The target is a DUF1722 domain-containing protein from Enterococcus.

Target sequence: MNVFAKRQQEWASLKYLVLSKSQQDYRGIRTLFSDNGWDERKEQQFRAYLQHAWSQPITKGNALNAYQHVWGYFKRKATEEEKRKYEELSNDFTLEQDEILPFLKELTLKYQEQYLLNARLLFPKEEE

Starting binder sequence: SHEEIADAIVAAGKAIISKMELREAKRAKRFLNDELAALARAGAARDPELKRIYNVVFRLYTLADGRIIEIELAQGGGLNPAVFSDEDDQ

This is the structural model for those sequences.
Amino acid sequence: MNVFAKRQQEWASLKYLVLSKSQQDYRGIRTLFSDNGWDERKEQQFRAYLQHAWSQPITKGNALNAYQHVWGYFKRKATEEEKRKYEELSNDFTLEQDEILPFLKELTLKYQEQYLLNARLLFPKEEE
Amino acid sequence: SHEEIADAIVAAGKAIISKMELREAKRAKRFLNDELAALARAGAARDPELKRIYNVVFRLYTLADGRIIEIELAQGGGLNPAVFSDEDDQ
Repeated sequence: MNVFAKRQQEWASLKYLVLSKSQQDYRGIRTLFSDNGWDERKEQQFRAYLQHAWSQPITKGNALNAYQHVWGYFKRKATEEEKRKYEELSNDFTLEQDEILPFLKELTLKYQEQYLLNARLLFPKEEE
Repeated sequence: SHEEIADAIVAAGKAIISKMELREAKRAKRFLNDELAALARAGAARDPELKRIYNVVFRLYTLADGRIIEIELAQGGGLNPAVFSDEDDQ
């Protein structure tokens, strides 16, 4: 797999996590992938955007936004009980009491969502 | 080469996806996600040929999902529940 394809796959795994921290950095990274080329300048910009996003505090709004994108996949598959639970968890959500994340992880495993199984927002990889 | 063909398919898909409206992008994302599930069931993790196809579909899915997010962010940000509530538009 060439470098550009590897970076697209890396970005796919990180995009919801970046979205949860910084819509600005999300947009910047998306622009880097707008054409089909990859070079050292883009590599440096990509790493700079990620570093900046990681330095940003999670906000309630950005977290809910990222979770809403993940939840959108389950709306057609979810039982009425699961839909009701998501609504309750969203209404009661705080950064200190995040019960949405473990619920979305549970749904991803239950429904075997291939794309979300690779999402580091839901399943962080061990570094090192 | 396999990589050149894969890149050509993804580039063509990007051109098509970049012009989609929200409803179209959501339909494309659903289709591509169903294809990922089918490839996984067919053994893409263990079959190199299926894995190459799976990776192409995964890249296209990423583009469709990114188009959806792009449109929704332009419509006033990601805090609008009405923007995210419509997965079933038929």

All structures here, and all verdicts on whether a mutation helps, harms or preserves binding, are computed rather than measured.

Should the binder mutant Glu3Arg/Leu79Arg be considered a predicted downgrade from the starting design? Yes, a downgrade. Glu3, in the binder's first helix, rests against target Met1 and hydrogen-bonds to its backbone, while binder loop residue Leu79 only grazes target Asn65. The mutant cannot be placed reliably on the target, and neither arginine can be blamed individually. The starting design remains the current lead.

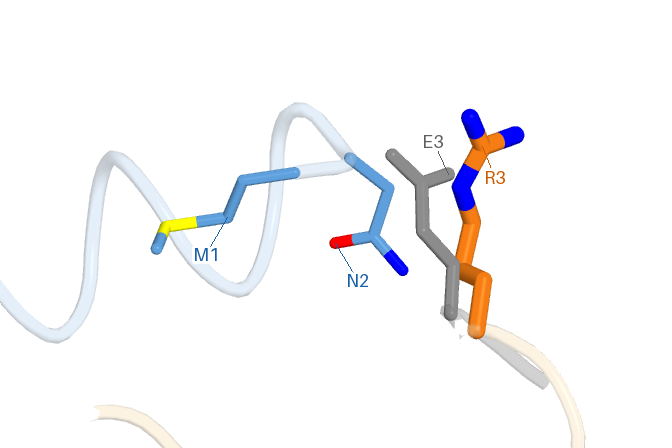
Glu3Arg near target Met1 and Asn2, with the old side chain gray, the new one orange and target residues blue. Only one of the repeated predictions is pictured each time, with dashes for its possible hydrogen bonds; the text counts only contacts that most of the models share.

Is complex formation predicted to be favoured or disfavoured by Ala37Asn? Favoured. In the binder's second helix, Ala37 hardly reaches target Gln114. Asparagine hydrogen-bonds to that residue's backbone and to target Glu113, so its amide probably helps by engaging polar groups that a methyl cannot. Binder Leu36 and Asp65 also gain packing against target Tyr115 and Tyr16, respectively. This mutant becomes the current lead.

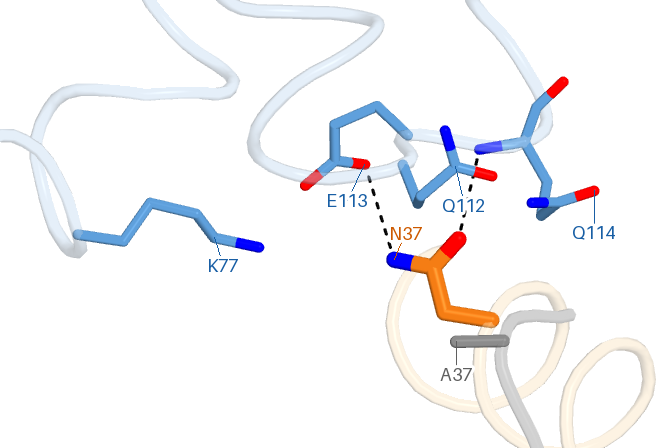
Ala37Asn with target Lys77, Gln112, Glu113 and Gln114.

True or false: Ala11Gln with Asp65Phe strengthens predicted binding? False; modelled binding gets much weaker. Binder Ala11 merely brushes target Asn36, but Asp65, in the binder's third helix, forms a salt bridge with target Lys15 and a hydrogen bond with target Tyr16. Phenylalanine can make neither, which may explain why no convincing complex emerges, although Ala11Gln could contribute.

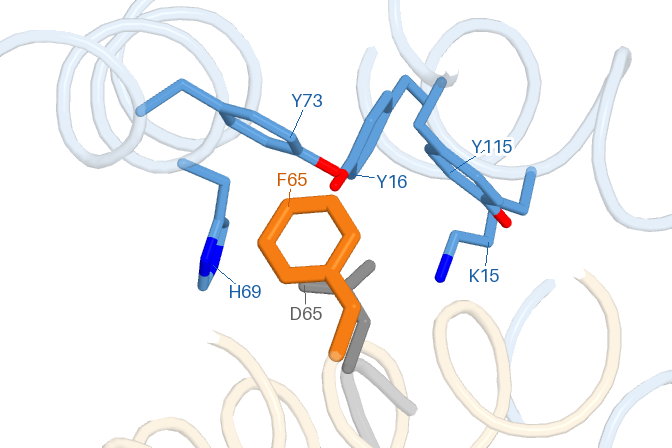
Asp65Phe, overlaid on the earlier design's pose, near target Lys15 and Tyr16.

Is Asn55Phe expected to be a downgrade from the current lead? Yes, a large one. In the current lead, third-helix Asn55 makes only glancing contact with target Met1 and Gln9, and the mutant has no dependable placement. A bulky ring may not fit here, but such light contacts do not explain the size of the loss.

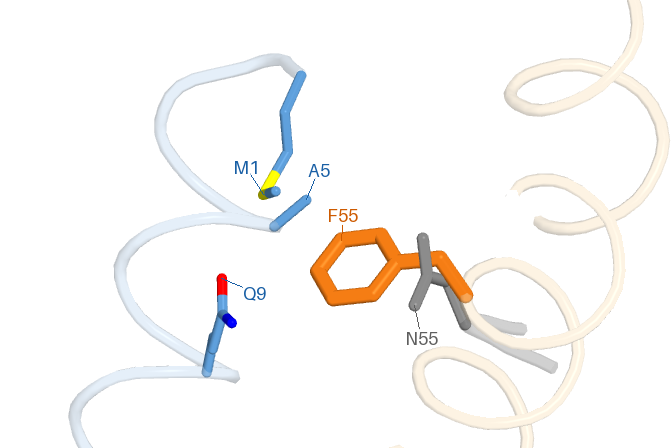
Asn55Phe with target Met1, Ala5 and Gln9.

Does Leu73Glu favour or disfavour the modelled complex? It disfavours it. Leu73, on the binder's third helix, lies against target Gln23, Tyr26 and Arg27. Glutamate keeps only the packing on Arg27 and forms salt bridges with target Arg27 and Arg30, while binder Glu70 loses its own bridge to Arg30. The new charge pairs apparently fail to repay what is lost.

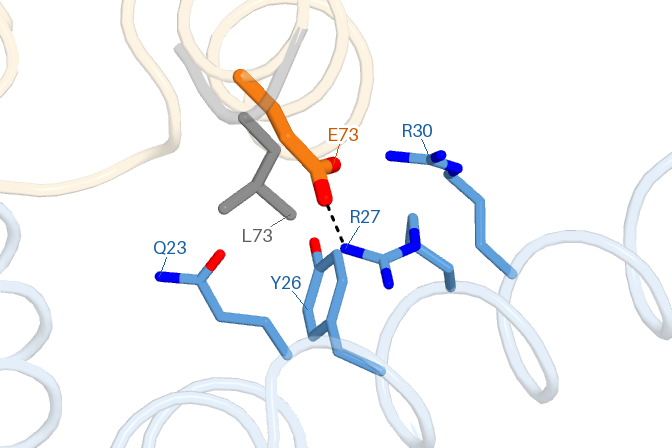
Leu73Glu among target Gln23, Tyr26, Arg27 and Arg30.

True or false: Glu3Trp improves computed binding? False; predicted binding falls sharply. Binder Glu3 packs against target Met1 and hydrogen-bonds to its backbone, whereas the tryptophan mutant finds no trustworthy position. The start of the target chain may suit an acidic side chain better than a large aromatic one.

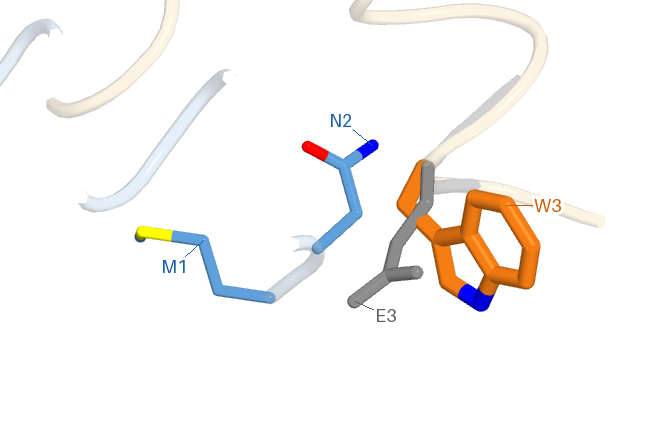
Glu3Trp, overlaid on the earlier design's pose, beside target Met1 and Asn2.

Should Lys14Asn with Gly66Trp count as a predicted downgrade? Yes, a severe one. Lys14, in the binder's first helix, hydrogen-bonds to target Asn36 and the backbones of nearby Phe33 and Asp35. Binder Gly66, in the third helix, lightly touches target Lys15, Tyr26 and Arg30. The mutant's placement is uncertain; shorter reach at 14, crowding at 66 or both could be responsible.

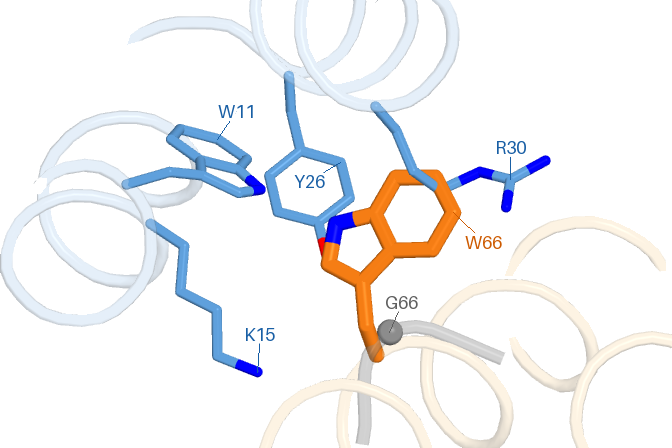
Gly66Trp, overlaid on the earlier design's pose, near target Trp11, Lys15, Tyr26 and Arg30.

Is predicted association favoured or disfavoured by Asp65Trp? Strongly disfavoured. Tryptophan removes the carboxylate that pairs with target Lys15 and hydrogen-bonds to target Tyr16, and no reliable complex results. Because this mutation stands alone, it shows that binder position 65 is sensitive, probably to lost charge, added bulk or both.

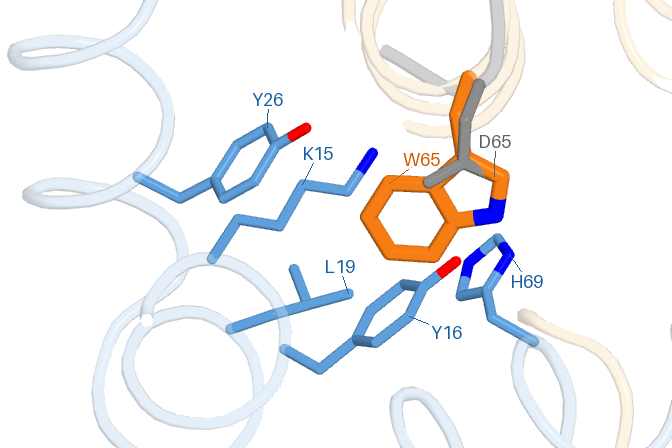
Asp65Trp, overlaid on the earlier design's pose, near target Lys15, Tyr16 and Leu19.

True or false: Arg59His with Glu70Gln tightens modelled binding? False; it is predicted to be far weaker. On the binder's third helix, Arg59 lies against target Ala5 and hydrogen-bonds to target Gln8, while Glu70 forms a salt bridge with target Arg30. Histidine is shorter and glutamine is uncharged, so either could contribute to the mutant's lack of a settled placement.

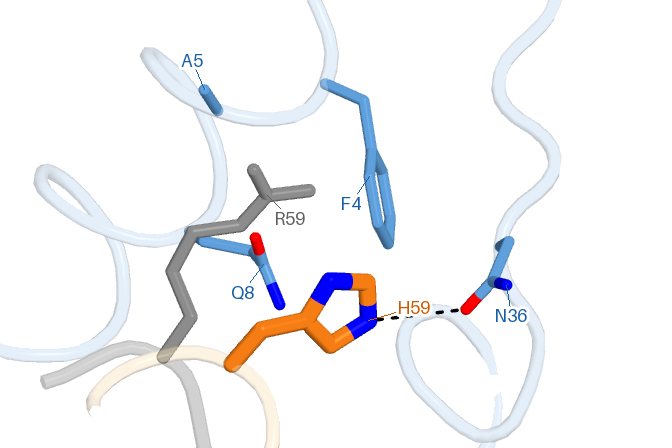
Arg59His with target Phe4, Ala5, Gln8 and Asn36.

Would Arg59Ser be a predicted step down from the current lead? Yes, a step down. Serine makes no lasting target contact, giving up those with Ala5 and Gln8. Binder Glu3 and Phe58 also lose their packing against target Met1 and Asn118, respectively. Arginine's reach seems to help seat this end of the interface.

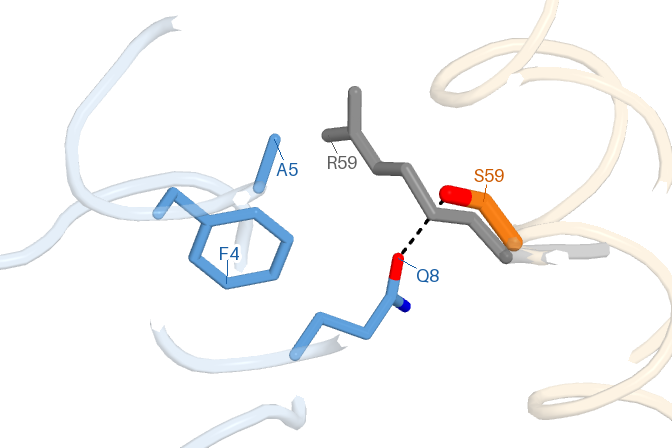
Arg59Ser with target Phe4, Ala5 and Gln8.

Do Leu36Met and Asp65Glu together favour or disfavour the computed complex? They disfavour it heavily. Leu36, in the binder's second helix, sits against target Tyr115, while binder Asp65 engages target Lys15 and Tyr16. Both mutations are conservative, yet no credible binding arrangement appears. Keeping the charge at 65 may not suffice, though the methionine could also be responsible.

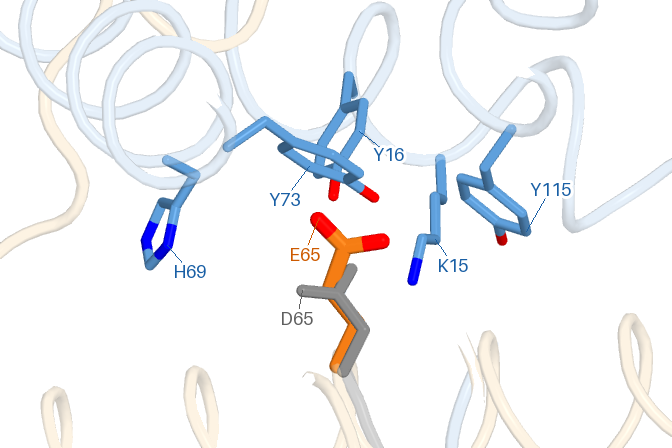
Asp65Glu, overlaid on the earlier design's pose, near target Lys15, Tyr16 and Tyr115.

True or false: Asp7Glu with Glu70Asp strengthens predicted binding? True, modelled binding improves greatly. Binder residue 7, in the first helix, still hydrogen-bonds to target Asn2, and binder residue 70 still forms a salt bridge with target Arg30, though it no longer packs there. Binder Leu79 gains contact with target Gln68. The altered lengths may improve the fit, but the contacts do not explain so large a gain or show which mutation supplies it. Both enter the current lead.

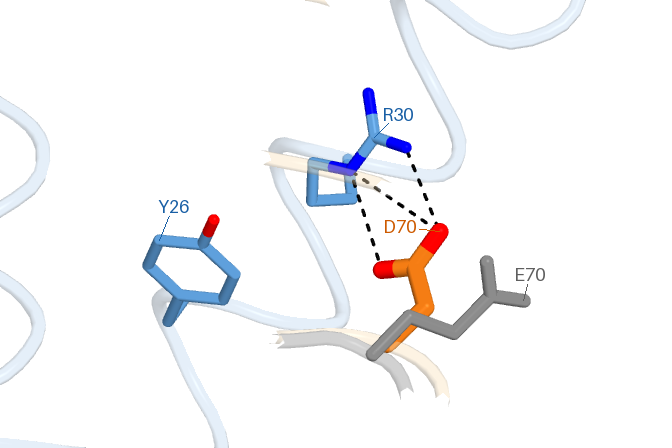
Glu70Asp with target Tyr26 and Arg30.

Should Lys14Arg with Glu72Gly be considered a predicted downgrade? No, an upgrade. Arginine keeps the hydrogen bond to target Asn36 and trades lysine's other contacts for packing against target Asp35. Glycine, in the binder's third helix, gives up Glu72's hydrogen bonds to target Asn65 and His69. However, binder Gly77 gains a backbone hydrogen bond to Asn65 and binder Leu79 meets target Leu64, suggesting that the binder's loop settles closer. Neither mutation can be credited alone, and both join the current lead.

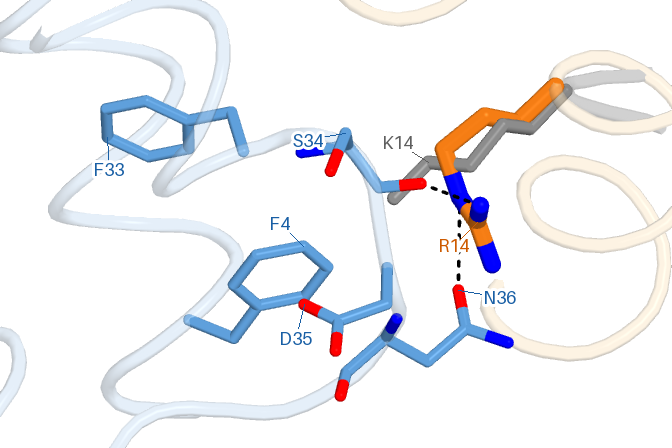
Lys14Arg near target Phe33, Ser34, Asp35 and Asn36.

Is modelled complex formation favoured or disfavoured by Arg30Gly with Phe84Glu? Strongly disfavoured. Glycine separates binder position 30, in the second helix, from target Arg76, removing a like-charge pairing but also packing. In the binder's loop, Glu84 retains Phe84's contacts with target His69 and Lys75 and adds a hydrogen bond to His69, but leaves target Gln68. Binder Gly77, Leu79 and Asp86 lose contacts too. The ring may anchor this loop, although glycine could also weaken the helix.

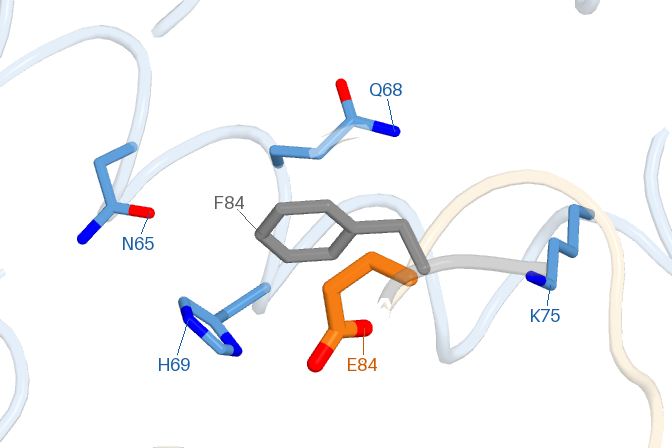
Phe84Glu with target Asn65, Gln68, His69 and Lys75.

True or false: Asp65Trp with Gly66Lys improves computed binding? False; predicted binding is far weaker. The carboxylate serving target Lys15 and Tyr16 disappears, and lysine brings positive charge where binder Gly66 skims target Lys15 and Arg30. The mutant has no reliable placement, but Asp65Trp does that alone, so lysine's share is unknown.

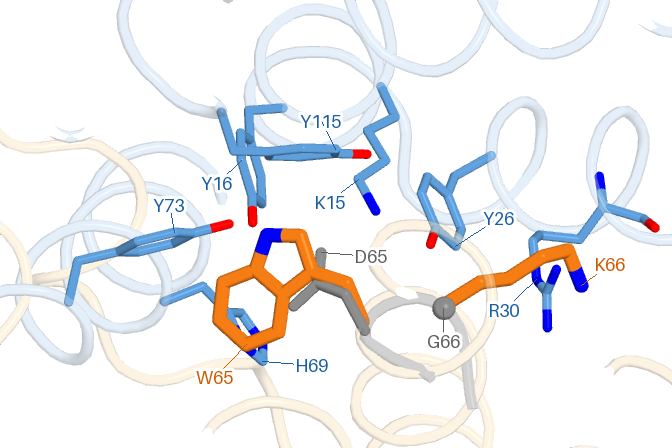
Asp65Trp and Gly66Lys, overlaid on the earlier design's pose, near target Lys15, Tyr16 and Arg30.

Is Ala11Trp with Leu73Glu an expected downgrade from the current lead? Yes, a large one. Trp11, in the binder's first helix, rests against target Asn36, which alanine scarcely reaches. Binder Glu73 forms a salt bridge with target Arg27 but loses leucine's packing against target Leu19, Tyr26 and Arg27. Binder Gly77 and Gly78 also lose backbone hydrogen bonds to the target. This fits the earlier Leu73Glu result, though tryptophan may add to the loss.

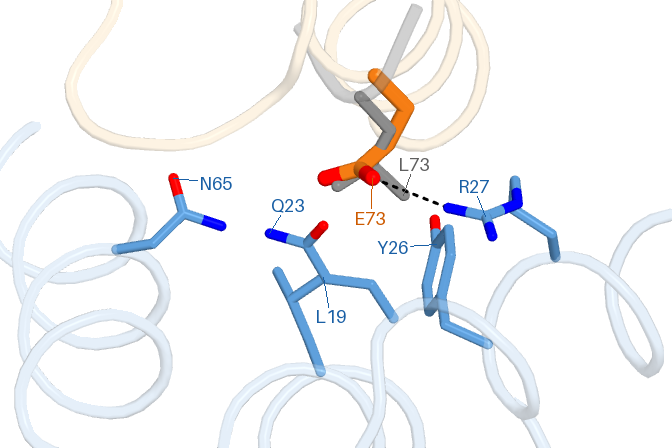
Leu73Glu among target Leu19, Gln23, Tyr26 and Arg27.

Does Gly66Glu favour or disfavour the predicted complex? Neither; formation is essentially unaffected. Where glycine makes only faint contact, glutamate forms salt bridges with target Lys15 and Arg30 and hydrogen-bonds to target Trp11, while binder Asp86 loses packing against target Lys75. The cost of stripping water from the charges may offset the new bonds. The current lead keeps Gly66.

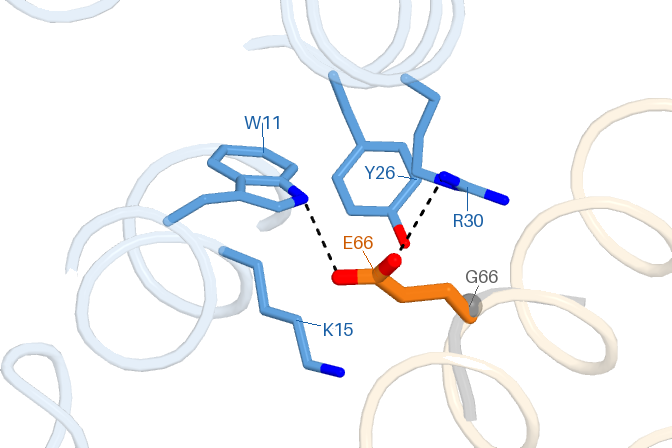
Gly66Glu with target Trp11, Lys15, Tyr26 and Arg30.

The best design overall carries Asp7Glu, Lys14Arg, Ala37Asn, Glu70Asp and Glu72Gly. It is predicted to bind far better than the starting design, and its interface is modelled with confidence.

Final binder sequence: SHEEIAEAIVAAGRAIISKMELREAKRAKRFLNDELNALARAGAARDPELKRIYNVVFRLYTLADGRIIDIGLAQGGGLNPAVFSDEDDQ

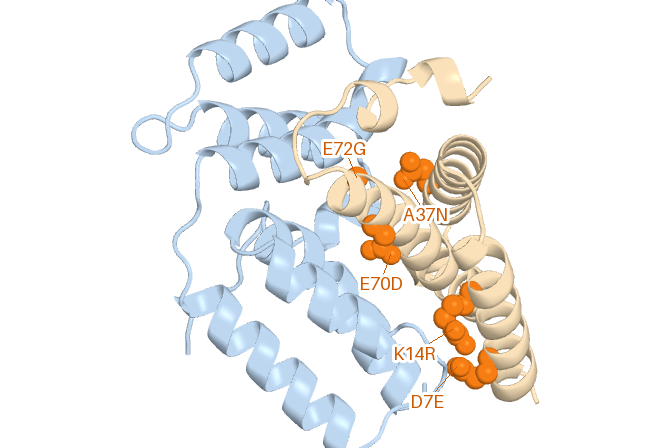
The whole final complex, with the target pale blue, the binder pale orange and side chains that differ from the start as orange spheres.

The predictions favour a binder whose third helix carries the interface: aspartate at 65 for target Lys15 and Tyr16, an acid at 70 for target Arg30, a long arginine at 59 for target Ala5 and Gln8, and a hydrophobic leucine at 73 against target Leu19 and Tyr26. They also favour asparagine at binder position 37, bonding to target Glu113 and Gln114, and keeping glutamate at 3. Support for binder Glu7, Arg14, Asp70, Gly72 and Phe84 comes only from paired mutations. The predictions argue against bulky aromatics at binder positions 3, 55 and 65, shortening 59, and glutamate at 73. Glutamate at 66 is tolerated, but extra salt bridges alone do not guarantee better predicted binding.